# Swapping side chains on a minibinder for a phage connector protein

Our target was the phage gp6-like head-tail connector protein.

Target sequence: MVNYNFYRTEYCGDSIEAADFDRLSKRASEQLARYEKIYRVDGDEAARSMAVCAMADALYYFEAAANGGAVTSSSIGSVSSSRQAPEIDVSAKSQNRELYRCASLYMDIYRGCGQC

Starting minibinder: MSSKELKKKLQESYNRLEEMFENPEEYDFLDIEEEFSYFMKLINKLLEDKEDKEELFELYKKLEEKIDKYDKENGLGFKSPSSVDDFYEFQKNR

Predicted complex (target, then binder):
Amino acid sequence: MVNYNFYRTEYCGDSIEAADFDRLSKRASEQLARYEKIYRVDGDEAARSMAVCAMADALYYFEAAANGGAVTSSSIGSVSSSRQAPEIDVSAKSQNRELYRCASLYMDIYRGCGQC
Amino acid sequence: MSSKELKKKLQESYNRLEEMFENPEEYDFLDIEEEFSYFMKLINKLLEDKEDKEELFELYKKLEEKIDKYDKENGLGFKSPSSVDDFYEFQKNR
Repeated sequence: MVNYNFYRTEYCGDSIEAADFDRLSKRASEQLARYEKIYRVDGDEAARSMAVCAMADALYYFEAAANGGAVTSSSIGSVSSSRQAPEIDVSAKSQNRELYRCASLYMDIYRGCGQC
Repeated sequence: MSSKELKKKLQESYNRLEEMFENPEEYDFLDIEEEFSYFMKLINKLLEDKEDKEELFELYKKLEEKIDKYDKENGLGFKSPSSVDDFYEFQKNR
């Protein structure tokens, strides 16, 4: 199981707080297991852990976008006069495509039956 | 399951894949990939029974053109076999 220390120190993630990480990493691991049933998925344990972290980050961003998101002004001593939520497609199709892309950054995924 | 039953299921899976590719708005990419995985599982079982691998590869090639178009539209970048021998060796290395 990927833990929060790995996320912070090896993956260098900074989006997910400790309280949410186990939930998001579990969902990411479940999706990766789904790929292993569908596809041939190759990679060592470190690559798998990185993939889970990248997918968990993606899930975080989709949850944030679905909840309206927040814009933080960091301009020089003044508050920005406009706030724009990113235009992020939170549909199941878009999430599935992004999660696949994140996993493929670290793991080699080949089409065909996974459990042949 | 008999070779006849496997070939029937293979044809049914092929028909479902064609429908999915013709109606992409109705299906998620993972729905298509799950059906394709099932299709390949049937192919592998028929190869175990020493069925004509040329016939099986021809069915795969008919779908490959549609899958390649789908891959480009979705940026997936999968590797696919390019011949019957490559197709068979690819399945053995899984």

Nothing here was measured: structures and binding effects alike were computational predictions.

## P81Y and F87H

We began with two binder residues that had no consistent target contact, P81 in a loop and F87 in helix 4. Swapping both was predicted to be beneficial, and this variant became the parent sequence. Y81 lay against target Y110 and R111, while H87 grazed C116. The tyrosine ring plausibly added useful surface, though neither swap was tested alone.

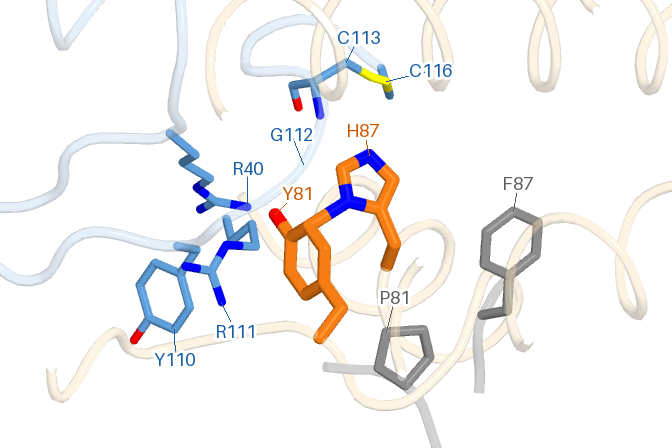
P81Y and F87H near target Y110, R111 and C116, with old side chains gray, new ones orange and target residues blue. Only one of the repeated predictions is pictured each time, with dashes for its possible hydrogen bonds; a bond that most other predictions lack is treated as absent in the text.

## F29M, L30I, E34F and S37G

In binder helix 2, F29 touched target N96, R97 and Y100, and L30 touched R34, Y35 and N96. E34 formed a salt bridge with target R34, and S37 hydrogen-bonded to I38's backbone. With all four swapped, the modelled interaction got far weaker, so we kept the parent sequence. No reliable binding arrangement emerged, perhaps because too much packing and polar pairing changed together.

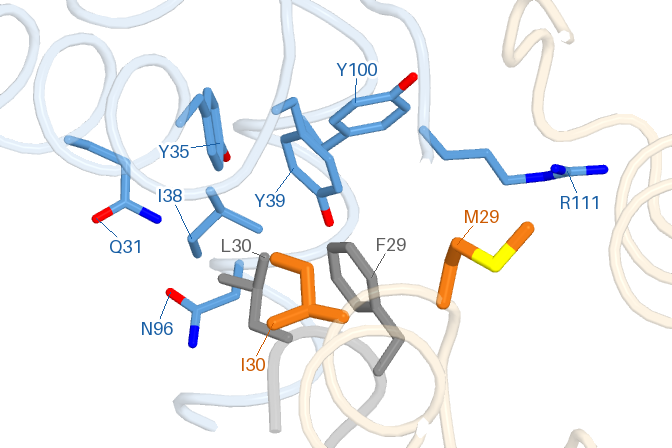
L30I and F29M beside target Y35, N96 and Y100.

## F90Y

Binder F90, in helix 4, had no lasting contact with the target. Adding a hydroxyl was predicted to be neutral and was not retained. Y90 reached target R40, apparently to little effect.

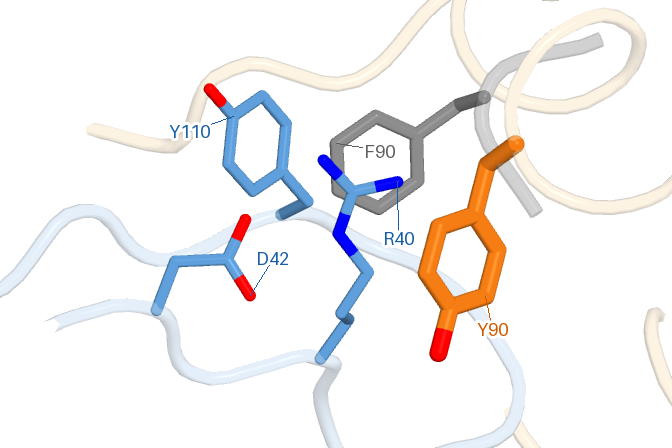
F90Y near target R40, D42 and Y110.

## M40I

Back in helix 2, binder M40 brushed target G112 and C113. Isoleucine left predicted binding about the same, and the parent sequence stood. I40 rested on G112, while binder E33 stopped packing against target R111, possibly an even trade.

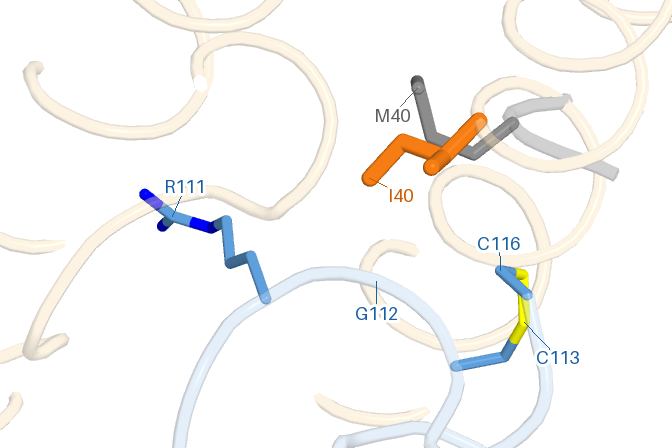
M40I beside target R111, G112 and C113.

## L30N

What about swapping only binder L30, which sat against target R34, Y35 and N96? The asparagine variant was predicted to bind far worse and was discarded. It could not be placed reliably on the target, suggesting that this patch needed leucine's hydrophobic surface, and perhaps its shape.

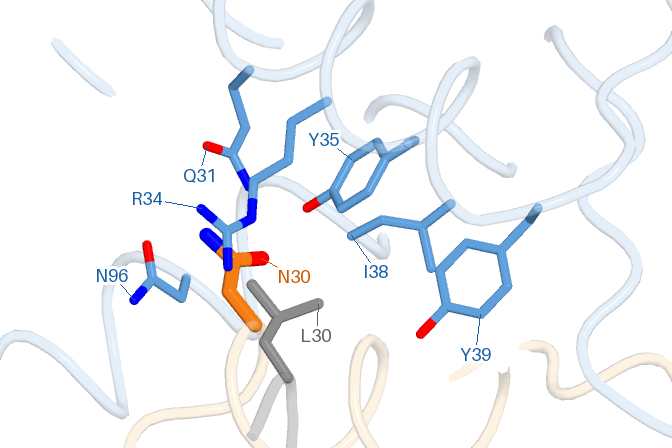
L30N among target R34, Y35 and N96.

## N44R and Q91Y

Binder N44, in helix 2, grazed target C113 and C116, whereas Q91, in helix 4, had no regular partner. The pair of swaps was predicted to be deleterious and was dropped. R44 leaned on C113 and Y91 stayed unengaged, so the contacts offered no clear explanation.

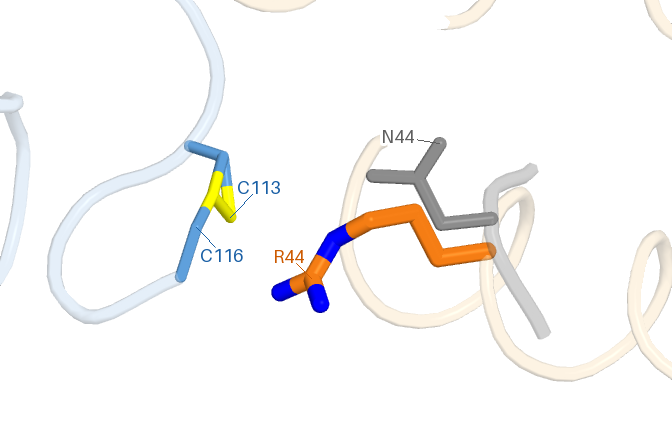
N44R near target C113 and C116.

## I67Y

In helix 3, binder I67 packed against target R111. With tyrosine there, the modelled interaction got weaker, and isoleucine stayed. Y67 still touched R111, but binder E33 lost its packing on that arginine, hinting that the larger ring crowded the site.

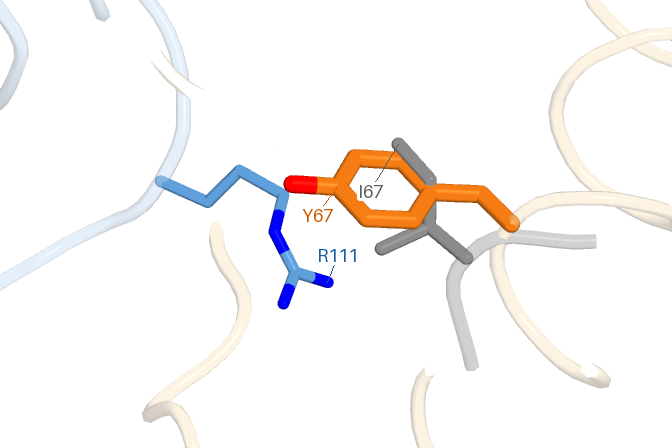
I67Y beside target R111.

## E33G

Now consider binder E33 itself, in helix 2, which touched target Y39 and formed a salt bridge with R111. Removing its side chain was predicted to be beneficial, giving a new parent sequence. G33 only skimmed target I38, Y39 and R111, and binder D68 also lost its bridge to R111. However, binder F78 gained packing on target I109 and Y110, and K79 paired backbones with I109. Glutamate may have fitted poorly enough to hinder that loop.

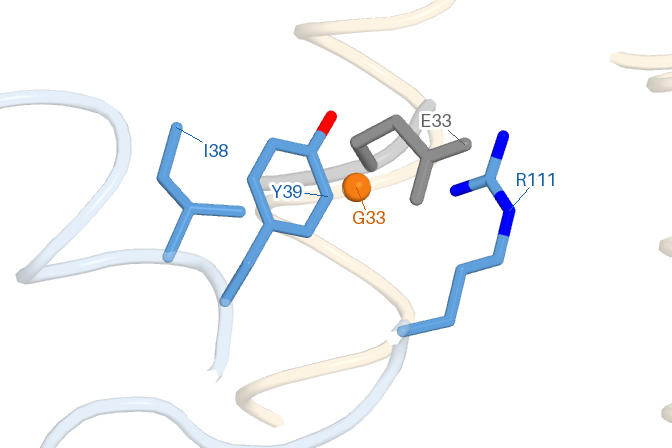
E33G near target I38, Y39 and R111.

## K41L, D71F, F78Q and H87D

Binder K41, in helix 2, touched target C113, and loop residue F78 nestled among Y39, Y100, I109, Y110 and R111. D71, in helix 3, paired with R111's charge, while H87 bonded to its backbone. Swapping all four was predicted to be strongly deleterious, and none was kept.

L41 and D87 disengaged, Q78 merely grazed R111, and binder K79 lost its backbone bond. F71 packed on target Y100 and R111 but offered no countercharge. Losing both a hydrophobic anchor and a salt bridge was a likely cause.

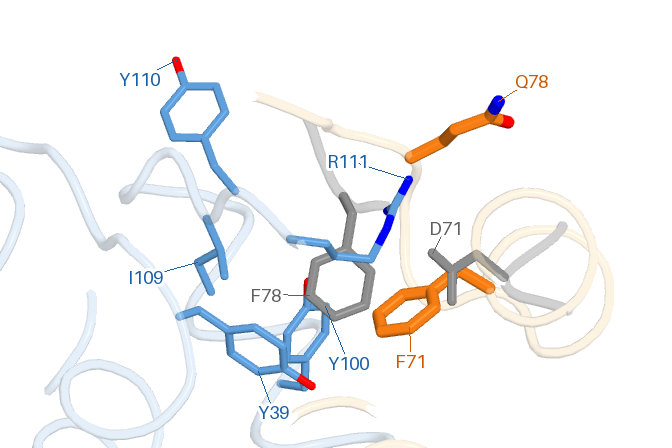
F78Q and D71F among target Y39, Y100 and R111.

## K41R, N74T, F78Y and K79E

Here binder K41 and F78 started from those same contacts. N74, in helix 3, brushed target R97, and loop residue K79 held D108 by a salt bridge and I109 by a backbone bond. The variant was predicted to bind worse, so we set it aside.

R41 kept C113, T74's backbone bonded to R97, and Y78 hydrogen-bonded to target Y39 but left I109, Y110 and R111. E79 retained only Y110. Repulsion from D108 may have helped peel the loop off the target's strand.

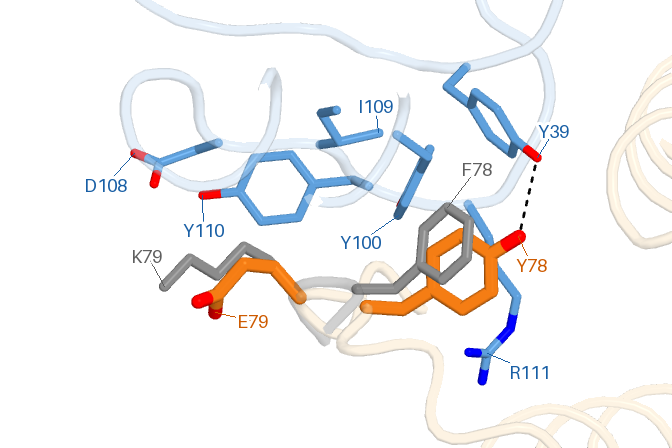
F78Y and K79E near target Y39, D108, I109 and Y110.

## Y27W and E34I

Binder loop residue Y27 lightly touched target K93, while E34 bridged to R34 and packed on I38. These swaps weakened the modelled interaction and were not carried forward. W27 found no stable partner, and I34 kept only I38. Binder L30 also lost R34, so releasing that arginine probably contributed.

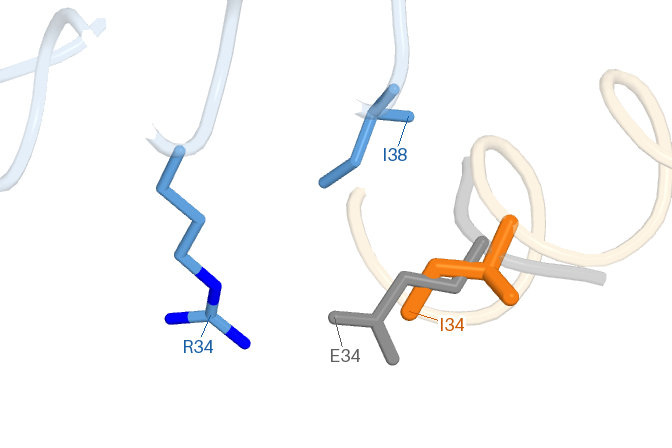
E34I beside target R34 and I38.

## G33H

We returned to binder G33, in faint contact with target I38, Y39 and R111. With histidine, the design was predicted to bind better and became the parent sequence. H33 hydrogen-bonded to Y39 and packed on both Y39 and R111, while binder E64 gained a salt bridge to R111. A polar ring seemingly filled the space without glutamate's negative charge.

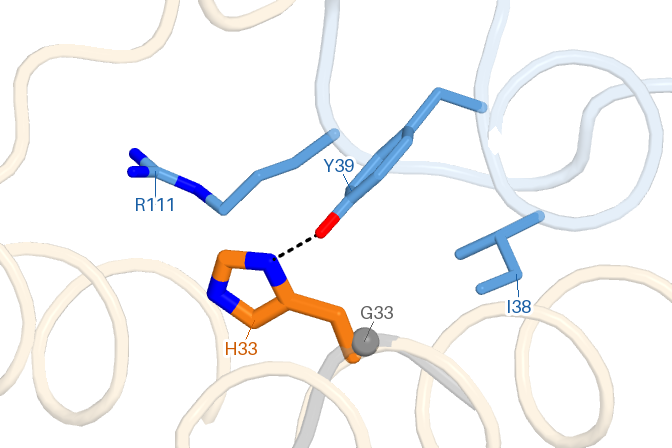
G33H near target I38, Y39 and R111.

## G77N, F78I, F90Y and Q91V

In the binder loop, G77's backbone bonded to target Y100, and F78 touched Y39, Y100, I109 and R111. In helix 4, F90 now rested on target R40, and Q91 contacted C113 and C116. The modelled interaction got stronger, and all four swaps entered the parent sequence.

N77 kept the Y100 bond and added one to target S104's backbone. I78 traded Y100 for Y110, Y90 stayed on R40, and V91 kept only C116. Better seating of the loop was a plausible reason, although no single swap could take the credit.

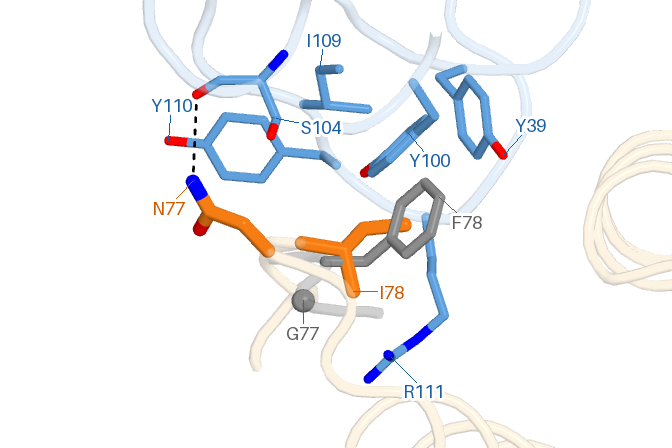
F78I and G77N among target Y100, S104, I109 and Y110.

## N74E

By now, binder N74 held target R97 through a backbone hydrogen bond. Glutamate was predicted to be neutral, so asparagine remained. E74 added packing and a salt bridge to R97, but the cost of stripping water from the charges may have cancelled the gain.

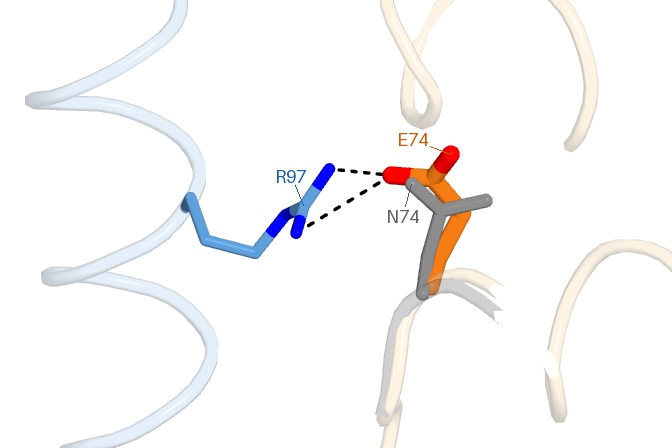
N74E beside target R97.

## E34D, F36Q, M40F and N77F

Along binder helix 2, E34 bridged to target R34, F36 covered R111 and G112, and M40 grazed G112 and C113. In the loop, N77 bonded to target Y100 and S104. This variant was predicted to bind worse and was dropped.

The shorter D34 missed R34, Q36 left R111, F40 sat on G112, and F77 lost both hydrogen bonds. Binder I78 also slipped off target I109 and Y110. Any of those losses could have mattered.

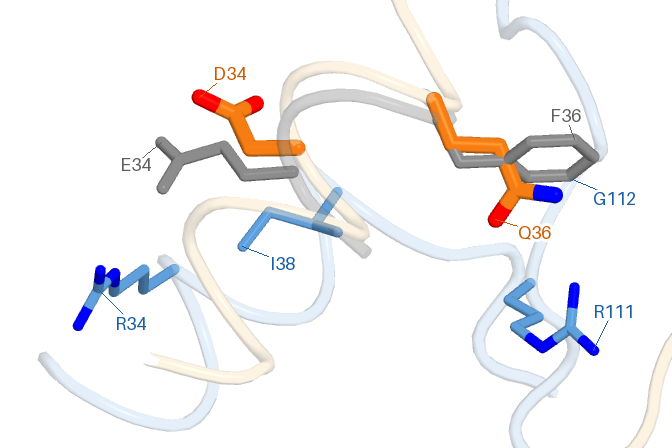
F36Q and E34D near target R34, I38, R111 and G112.

## H33L

Binder H33 packed against target Y39 and hydrogen-bonded to it. Leucine made the modelled interaction far weaker, and histidine stayed. L33 touched target Y39 and Y100 but could not make that bond, and binder D71 lost its salt bridge to R111. Since glycine had been tolerated earlier, the missing hydrogen bond was probably only part of the story: nonpolar bulk may have disturbed the charged neighborhood.

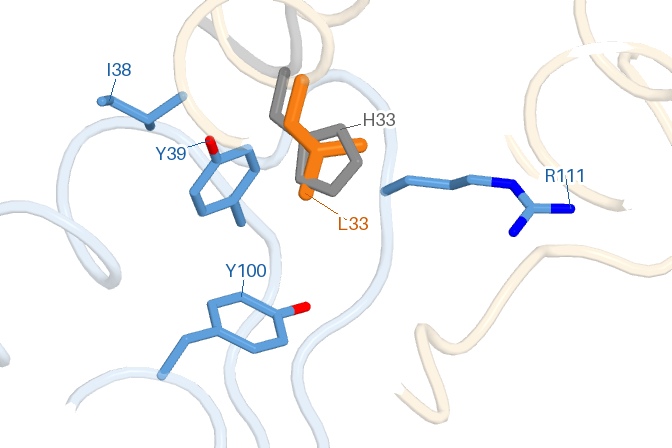
H33L among target Y39, Y100 and R111.

## What this target wanted

The best design carried G33H (originally E33), G77N, F78I, P81Y, F87H, F90Y and Q91V, and was predicted to bind far better than the start.

Final sequence: MSSKELKKKLQESYNRLEEMFENPEEYDFLDIHEEFSYFMKLINKLLEDKEDKEELFELYKKLEEKIDKYDKENGLNIKSYSSVDDHYEYVKNR

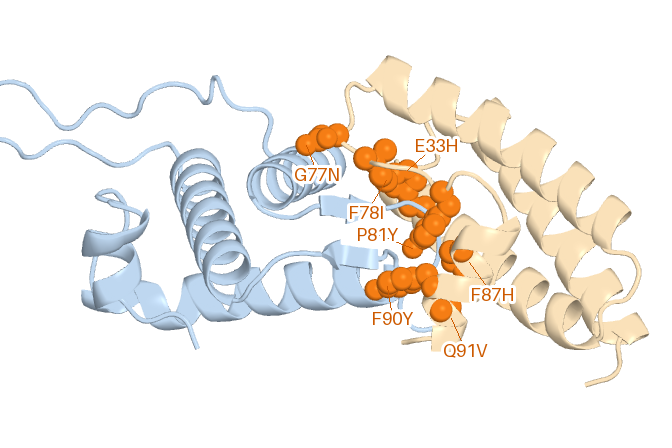
The final complex, with the target pale blue, the binder pale orange and side chains changed from the start as orange spheres.

So what did the predictions favor? On binder helix 2, they favored leucine at 30 against target Y35 and Y39, alongside the retained F29 and the E34 salt bridge to target R34. At 33, a polar histidine able to bond to Y39 did best, followed by glycine. Around target R111, the preferred arrangement combined binder acids at 64, 68 and 71 with packing from F36 and I67.

In the binder loop, the favored combination was a hydrogen-bonding residue at 77, a hydrophobic one at 78, lysine at 79 facing target D108, and an aromatic ring at 81, though all this came from grouped swaps. The predictions argued against asparagine at 30, glutamate or leucine at 33 and tyrosine at 67, and more tentatively against breaking the salt bridges at 34, 71 and 79.